# Reading a nanobody interface, mutation by mutation

The target, a PRC-barrel domain-containing protein from Sphingomonadaceae: MTDIVSEYRHDLIASDRVEGTVVYNRQGDKLGKISHFMVDKRSGQVRYALLSFGGFLGMGHVHYPLPWSMLAYDTDKGGYVIELAREVLEQAPHYLDEDRPAFDDAYGRNVYQYYGLIYPW

The starting binder, a 119-residue nanobody: QLQLVETGGGLVKPGGSLRLSCVVSGFSIEISEMAWVRQAPGKELEWVSSIISFALLTYYEDSVKGRFTISTDNAKNTLYLQMSSLKPEDTAVYYCARIDVSEGEIDYWGQGTQVTVSS

Structure prediction before any mutation:
């Protein structure tokens, strides 16, 4: 039996194991799931993990770009945990499927600045 | 120990108003996707409205737009549906439901509350 999880060291994870992983708050509520990563082409670093939800009855998804460093994996939950208050999410940069941004440096600085992080690209 | 308890249904004349309430325990509605769905006698379940409170997004089925308003009181962990300009075709059992954000499907709903619009 080949278990894809057993083939990876604790310091590496395959992208298809991250995509679709549920994101929780500290209280254990589901916030959504990681739809995909936005990777910087030059450095190979992840600029964003996209927290996504919606899609009920074919309605579009809502996407919240999150700096990767905000996520912590929790083996008991089988998913990522992020500490976000409702007020933070209410004002956070997000987009609907039909309103996908250009993801230029101005957008990236806005996202990182919102979360109090330095945009290093 | 998840519970969704709907109240506020009743008999009302066409053009009237009702406010449905759904008191939720066992999870936080402010960080959840919540919906109202309804089922008229002999008909399939029909989505009415959804809310994603923390994203400030509300959605409505076309036939109820402008007449129904979905809202939450996060301090009371309660979902509401304010219904106005009610029509006989709004007659149904109305259910409060939670949408599983990972699957995009209803994973819990309550017992329902009957709304009857009749002269």
């Amino acid at each position: 039996m080949t278990d894809i999880v057993s083939e990876y060291r604790h310091d590496l994870i395959a992208s298809d194991r991250v995509e679709g992983t549920v994101v929780y708050n500290r209280q254990g509520d589901k916030l959504g799931k990681i739809s995909h990563f936005m990777v910087d082409k030059r450095s190979g670093q992840v600029r964003y993990a996209l927290l996504s939800f919606g899609g009920f009855l074919g309605m579009g998804h809502v996407h919240y770009p999150l700096p990767w460093s905000m996520l912590a994996y929790d083996t008991d939950k089988g998913g990522y945990v992020i500490e976000l208050a409702r007020e933070v999410l209410e004002q956070a940069p997000h987009y609907l499927d039909e309103d996908r941004p250009a993801f230029d440096d101005a957008y990236g600085r806005n996202v990182y600045q919102y979360y109090g992080l330095i945009y290093p690209w | 120990q998840l519970q969704l308890v709907e109240t506020g249904g009743g008999l009302v004349k066409p053009g009237g108003s009702l406010r449905l309430s759904c008191v939720v325990s066992g999870f936080s509605i402010e960080i959840s996707e919540m919906a109202w769905v309804r089922q008229a006698p002999g008909k399939e379940l029909e989505w009415v409205s959804s809310i994603i409170s923390f994203a400030l997004l509300t959605y409505y089925e076309d036939s109820v737009k402008g007449r129904f308003t979905i809202s939450t009181d996060n301090a009371k962990n309660t979902l509401y549906l304010q219904m106005s300009s009610l029509k006989p075709e709004d007659t149904a059992v109305y259910y409060c439901a939670r949408i599983d954000v990972s699957e995009g499907e209803i994973d819990y709903w309550g017992q329902g509350t009957q709304v009857t619009v009749s002269s």

Residues are numbered sequentially along each chain, not by an antibody scheme. Every binding verdict here is computed from predicted structures, with nothing measured.

The target site has a hydrophobic stretch, including Phe53, Phe56 and Met59, along with charged residues such as Lys30 and Arg86. The nanobody meets it with all three binding loops (CDR1 to CDR3) and framework Trp47. Each round mutates the reference, the best design so far, beginning with the starting binder.

## Round 1: serine 102 to tryptophan

Q: Is binding up, down or flat after this CDR3 mutation?

A: Down, by prediction. Serine makes a backbone hydrogen bond with target Lys33, whereas the tryptophan variant cannot be placed reliably. Its bulk may not fit. Serine stays.

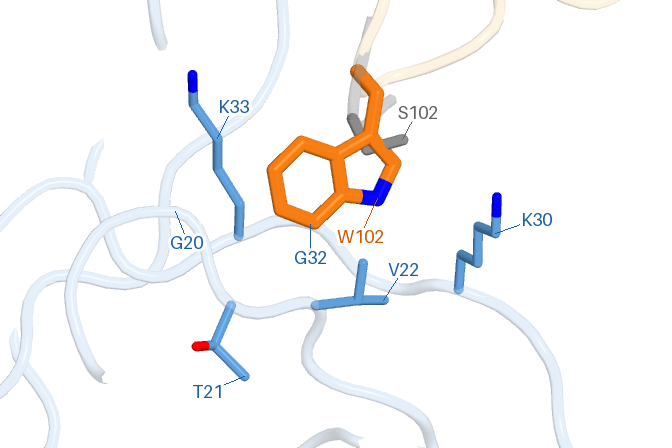
Serine 102 to tryptophan near target Val22 and Lys33, with the old side chain gray, the new one orange and target residues blue. Here and below, any dashes link polar atoms that lie close in one sampled model; only those that persist from model to model count as bonds in the text.

## Round 2: phenylalanine 27 to isoleucine

Q: How does this CDR1 mutation alter the interaction?

A: It leaves the predicted interaction about the same. Phenylalanine only grazes target Asp29 and isoleucine makes no lasting contact, so little seems at stake. The reference stands.

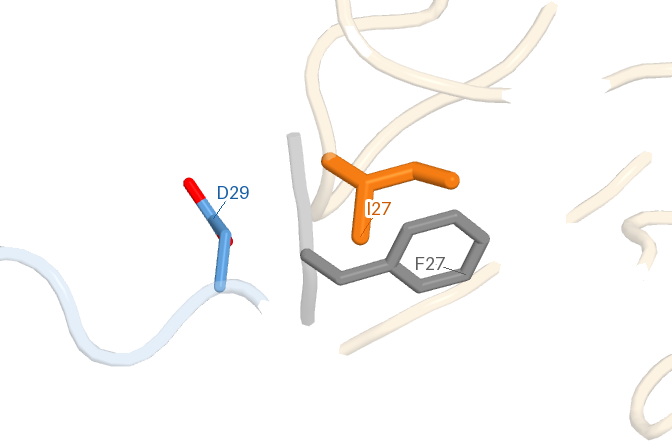
Phenylalanine 27 to isoleucine, with target Asp29.

## Round 3: alanine 55 to glycine

Q: Does this CDR2 mutation reduce affinity?

A: No, predicted affinity holds about level. Alanine's contact with target Phe53 disappears, while binder Tyr59 gains one with target Val62, perhaps compensating. Alanine stays.

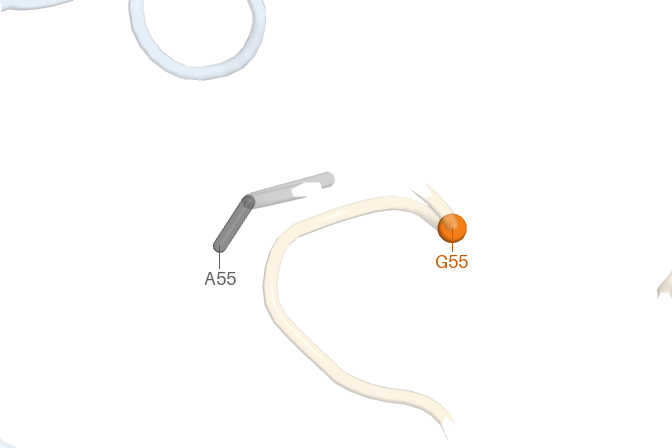
Alanine 55 to glycine, with the old binder laid onto the new pose.

## Round 4: alanine 55 to phenylalanine

Q: Is this variant a stronger binder?

A: No, it is predicted to be weaker and is dropped. Alanine already rests against target Phe53, and phenylalanine yields no trustworthy arrangement. Since glycine is tolerated, limited space is a plausible reason.

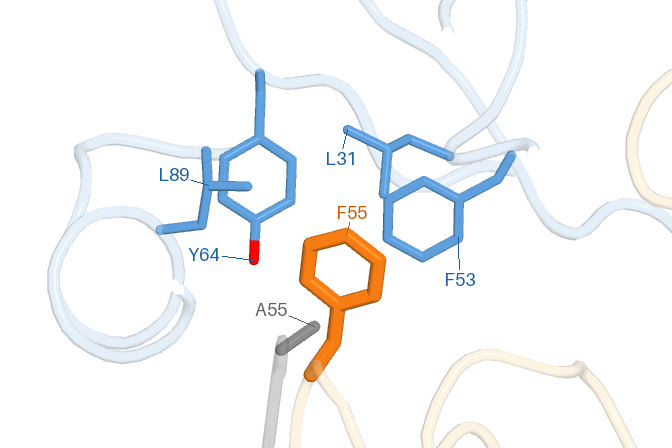
Alanine 55 to phenylalanine, with target Phe53, Tyr64 and Leu89.

## Round 5: tyrosine 59 to phenylalanine

Q: Is binding diminished in this CDR2 variant?

A: No, computed binding is much the same. The ring keeps target Met59 and adds Val62 and Leu96, so the hydroxyl appears dispensable. The extra contacts bring no clear benefit, and tyrosine stays.

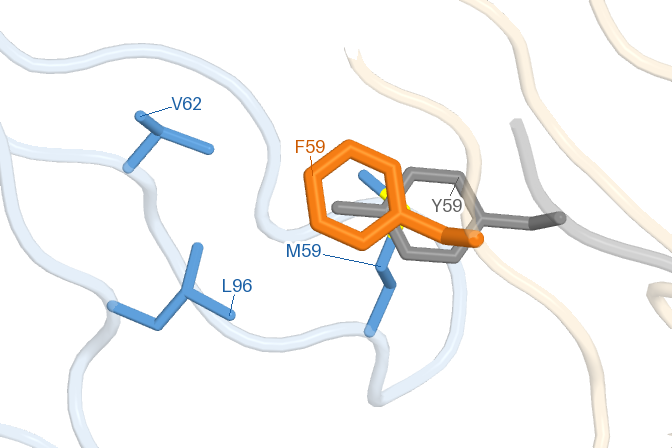
Tyrosine 59 to phenylalanine, with target Met59, Val62 and Leu96.

## Round 6: serine 28 to threonine

Q: Up, down or flat: where does this CDR1 mutation take binding?

A: Flat, in the prediction. Both small polar residues merely brush target Asp29, so the added methyl seems to find no partner. The reference is unchanged.

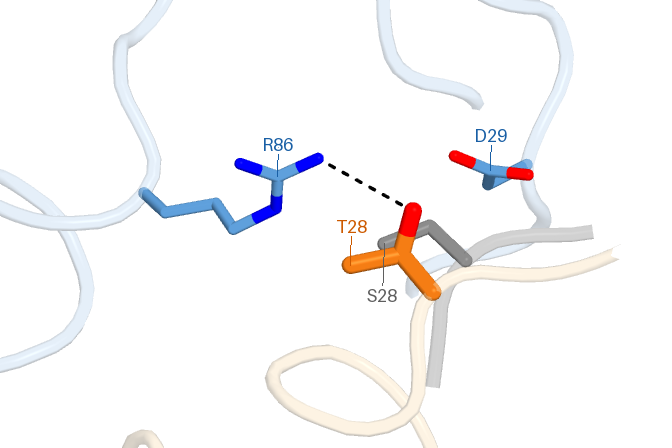
Serine 28 to threonine, with target Asp29 and Arg86.

## Round 7: serine 50 to valine and leucine 57 to lysine

Q: How does this CDR2 pair alter the interaction?

A: Its modelled strength is essentially unaltered. Valine sits against target Phe56 and Met59, which serine only skims. Lysine loosens leucine's contact with target Val62, and binder Trp47 loses target Phe56. Gains and losses may cancel, and neither mutation is kept.

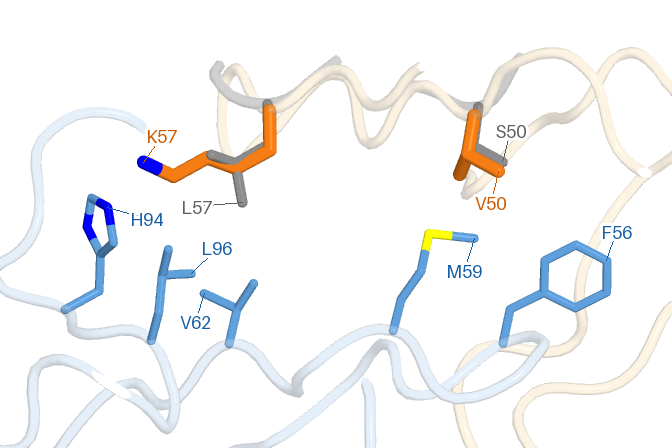
Serine 50 to valine and leucine 57 to lysine, with target Phe56, Met59 and Val62.

## Round 8: glutamate 33 to histidine and valine 101 to glutamate

Q: Do these CDR1 and CDR3 mutations reduce affinity?

A: No, expected affinity stays about as it is. Histidine leans on target Phe56, which the old glutamate hardly reaches. Position 101 keeps target Phe53 but trades Lys30 and Gly32 for a hydrogen bond to the Gly54 backbone. The binder also shifts, further blurring individual effects. Neither is kept.

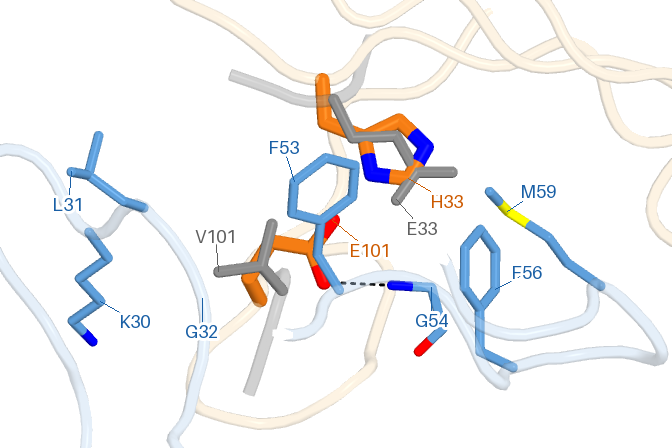
Glutamate 33 to histidine and valine 101 to glutamate, with target Phe53, Gly54 and Phe56.

## Round 9: serine 102 to valine

Q: Is this variant a stronger binder?

A: Yes, it is predicted to be stronger. Serine's backbone hydrogen bond gives way to packing against target Val22, Gly32 and Lys33. Together with tryptophan's result, this suggests a surface suited to a compact nonpolar group. Val102 joins the reference.

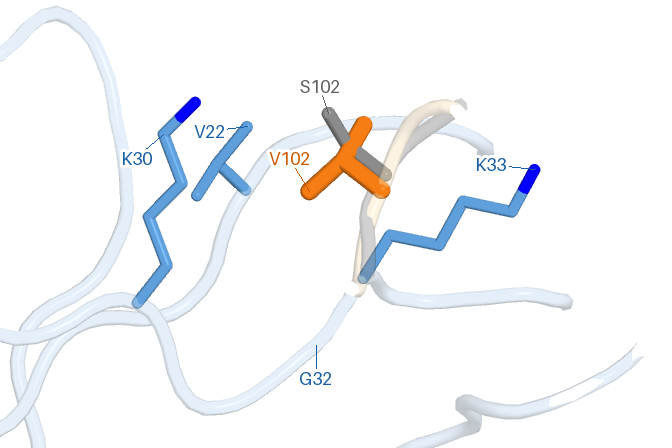
Serine 102 to valine, with target Val22, Gly32 and Lys33.

## Round 10: glycine 104 to glutamate

Q: Is binding diminished in this CDR3 variant?

A: No, predicted binding is enhanced. Glycine scarcely meets target Phe56, while glutamate lies against target Gly55 and hydrogen-bonds to His61. Its length and its carboxylate, a good hydrogen-bond acceptor, probably both help. Glu104 is carried forward.

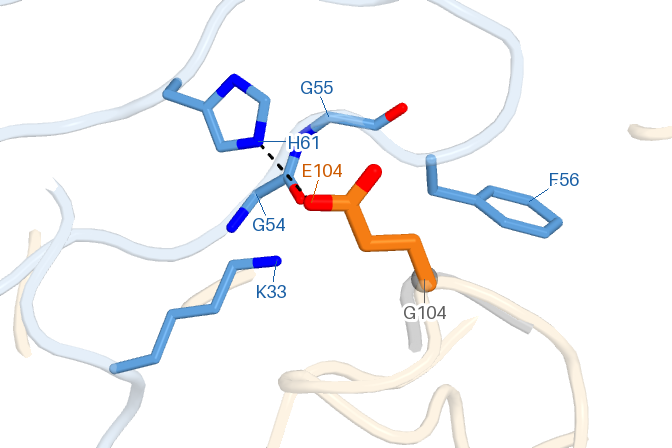
Glycine 104 to glutamate, with target Gly55, Phe56 and His61.

## Round 11: isoleucine 31 to tryptophan and valine 101 to leucine

Q: Is binding up, down or flat after this pair?

A: Up, as modelled. In CDR1, tryptophan keeps isoleucine's current partners, target Asp29 and Arg86, and adds target Leu31 and Ala85. In CDR3, leucine keeps target Phe53 and exchanges Lys30 for Leu31. Binder Phe54 also gains target Arg86.

The larger side chains may enclose target Leu31 better, though neither earns the credit alone. Both enter the reference.

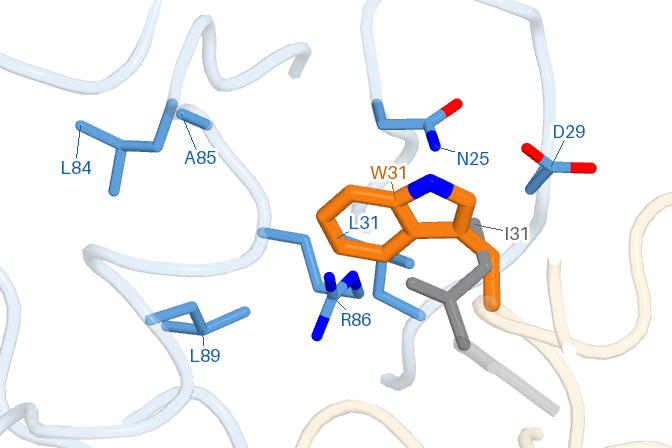
Isoleucine 31 to tryptophan, with target Asp29, Leu31, Ala85 and Arg86.

## Round 12: tryptophan 31 to proline and leucine 101 to valine

Q: What do these mutations do to the interaction?

A: The predicted interaction is greatly diminished. Proline retains only target Asp29, and valine swaps target Leu31 and Phe53 for Lys30 and Gly32. Binder Glu30 also comes near the like-charged target Glu90. Lost packing and repulsion may both contribute, and the pair is discarded.

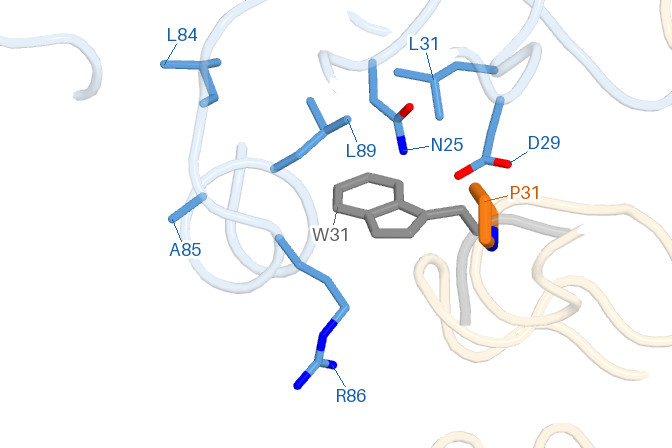
Tryptophan 31 to proline, with target Asp29, Leu31, Ala85 and Arg86.

## Round 13: glutamate 33 to asparagine and phenylalanine 54 to valine

Q: Do these CDR1 and CDR2 mutations reduce affinity?

A: Yes, computed affinity falls sharply. Position 33 has only glancing contacts before and after. Valine keeps target Phe53 and Leu89 but loses Arg86. Binder Glu30 also loses its salt bridge to that arginine, and new backbone hydrogen bonds there apparently fail to compensate. The reference stands.

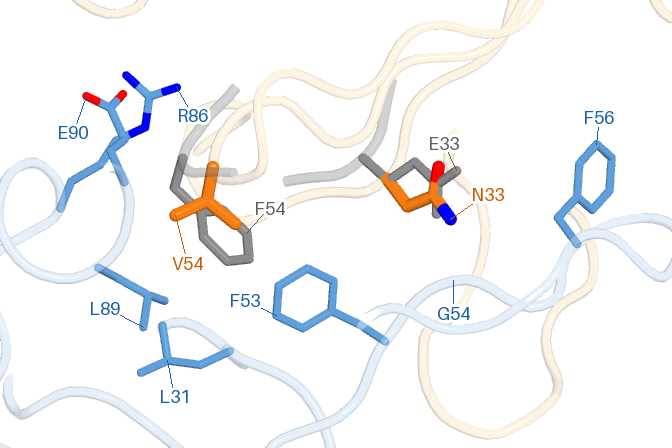
Glutamate 33 to asparagine and phenylalanine 54 to valine, with target Phe53, Gly54, Arg86 and Leu89.

## Round 14: phenylalanine 54 to valine

Q: Does this mutation alone make a stronger binder?

A: No, a weaker one is predicted. Valine again loses the ring's packing with target Arg86, though it reaches Glu90, and binder Val102 loses target Lys30 and Gly32. Phenylalanine probably fills this space better, and stays. The steeper fall in round 13 suggests that asparagine 33 adds a cost, at least alongside this valine.

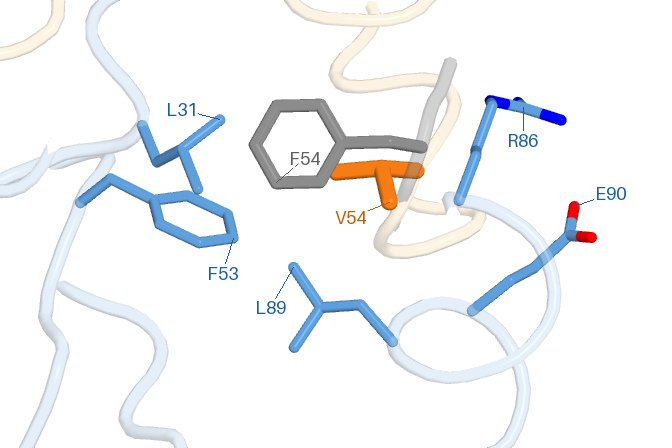
Phenylalanine 54 to valine, with target Phe53, Arg86, Leu89 and Glu90.

## Round 15: leucine 101 to phenylalanine

Q: Is binding diminished in this variant?

A: Yes, according to the prediction. Both side chains meet target Leu31 and Phe53, so their own contacts do not explain it. Neighboring binder Val102 loses target Lys30 and Gly32, hinting that the ring disturbs the loop. Leucine stays.

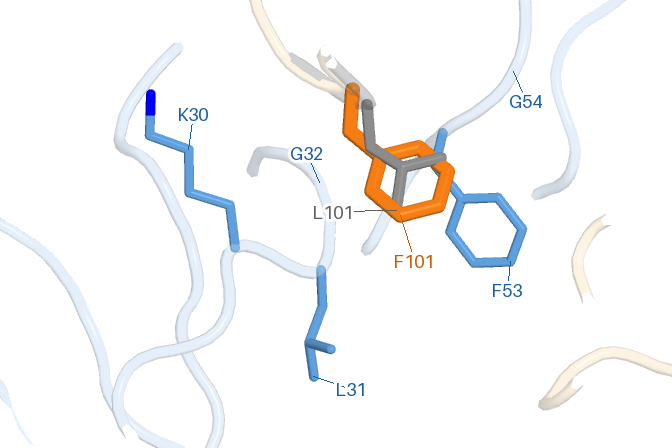
Leucine 101 to phenylalanine, with target Lys30, Leu31, Gly32 and Phe53.

## Round 16: glutamate 104 to tyrosine

Q: Does binding go up, go down or stay flat?

A: Predicted binding goes down. Tyrosine preserves the packing with target Gly55 and His61, including the His61 hydrogen bond, and adds Gly54, so contacts leave the drop unexplained. Glutamate's charge or smaller size may matter, and it is retained.

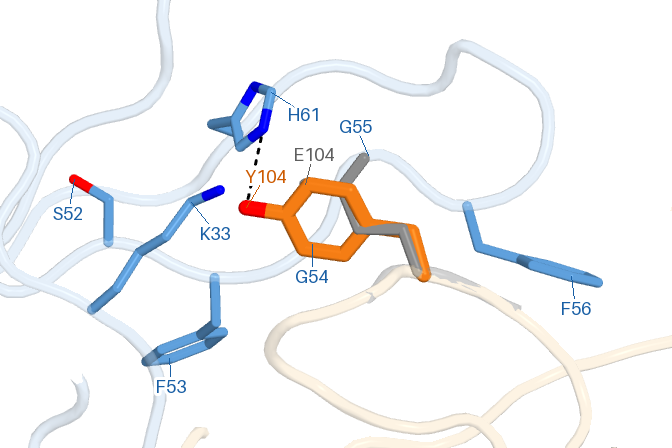
Glutamate 104 to tyrosine, with target Gly54, Gly55 and His61.

## What this target wants

The best design carries Trp31, Leu101, Val102 and Glu104, and is predicted to bind far better than the start, with a confidently modelled interface.

Its sequence: QLQLVETGGGLVKPGGSLRLSCVVSGFSIEWSEMAWVRQAPGKELEWVSSIISFALLTYYEDSVKGRFTISTDNAKNTLYLQMSSLKPEDTAVYYCARIDLVEEEIDYWGQGTQVTVSS

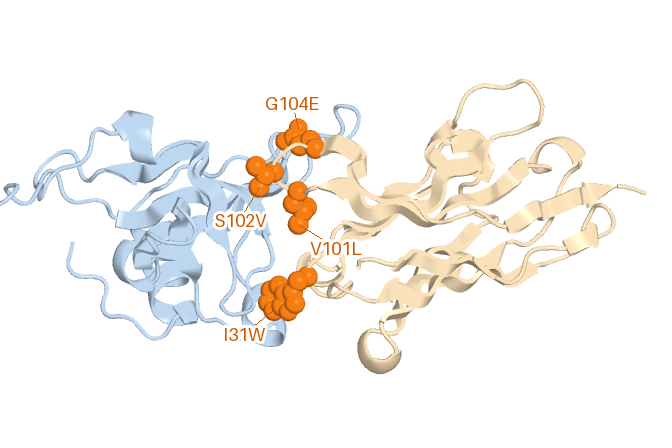
The whole final complex, with the target pale blue, the binder pale orange and side chains that differ from the start as orange spheres.

The predictions favor broad hydrophobic coverage. Binder Ile52, Phe54, Ala55 and Leu101 gather around target Phe53, while binder Trp47, Ile99 and Ile106 cover target Phe56. They prefer an aromatic ring at binder position 54, a small residue at 55, a compact nonpolar one at 102, and tryptophan at 31 paired with leucine at 101.

Acidic side chains complete the modelled interface: binder Glu30 and Asp100 form salt bridges with target Arg86 and Lys30 respectively, and binder Glu104 hydrogen-bonds to target His61.

The mutations tried at binder positions 27, 28 and 59 make little computed difference. The predictions disfavor bulky aromatics at 55, 101, 102 and 104, proline at 31 combined with valine at 101, and valine at 54, especially alongside asparagine at 33.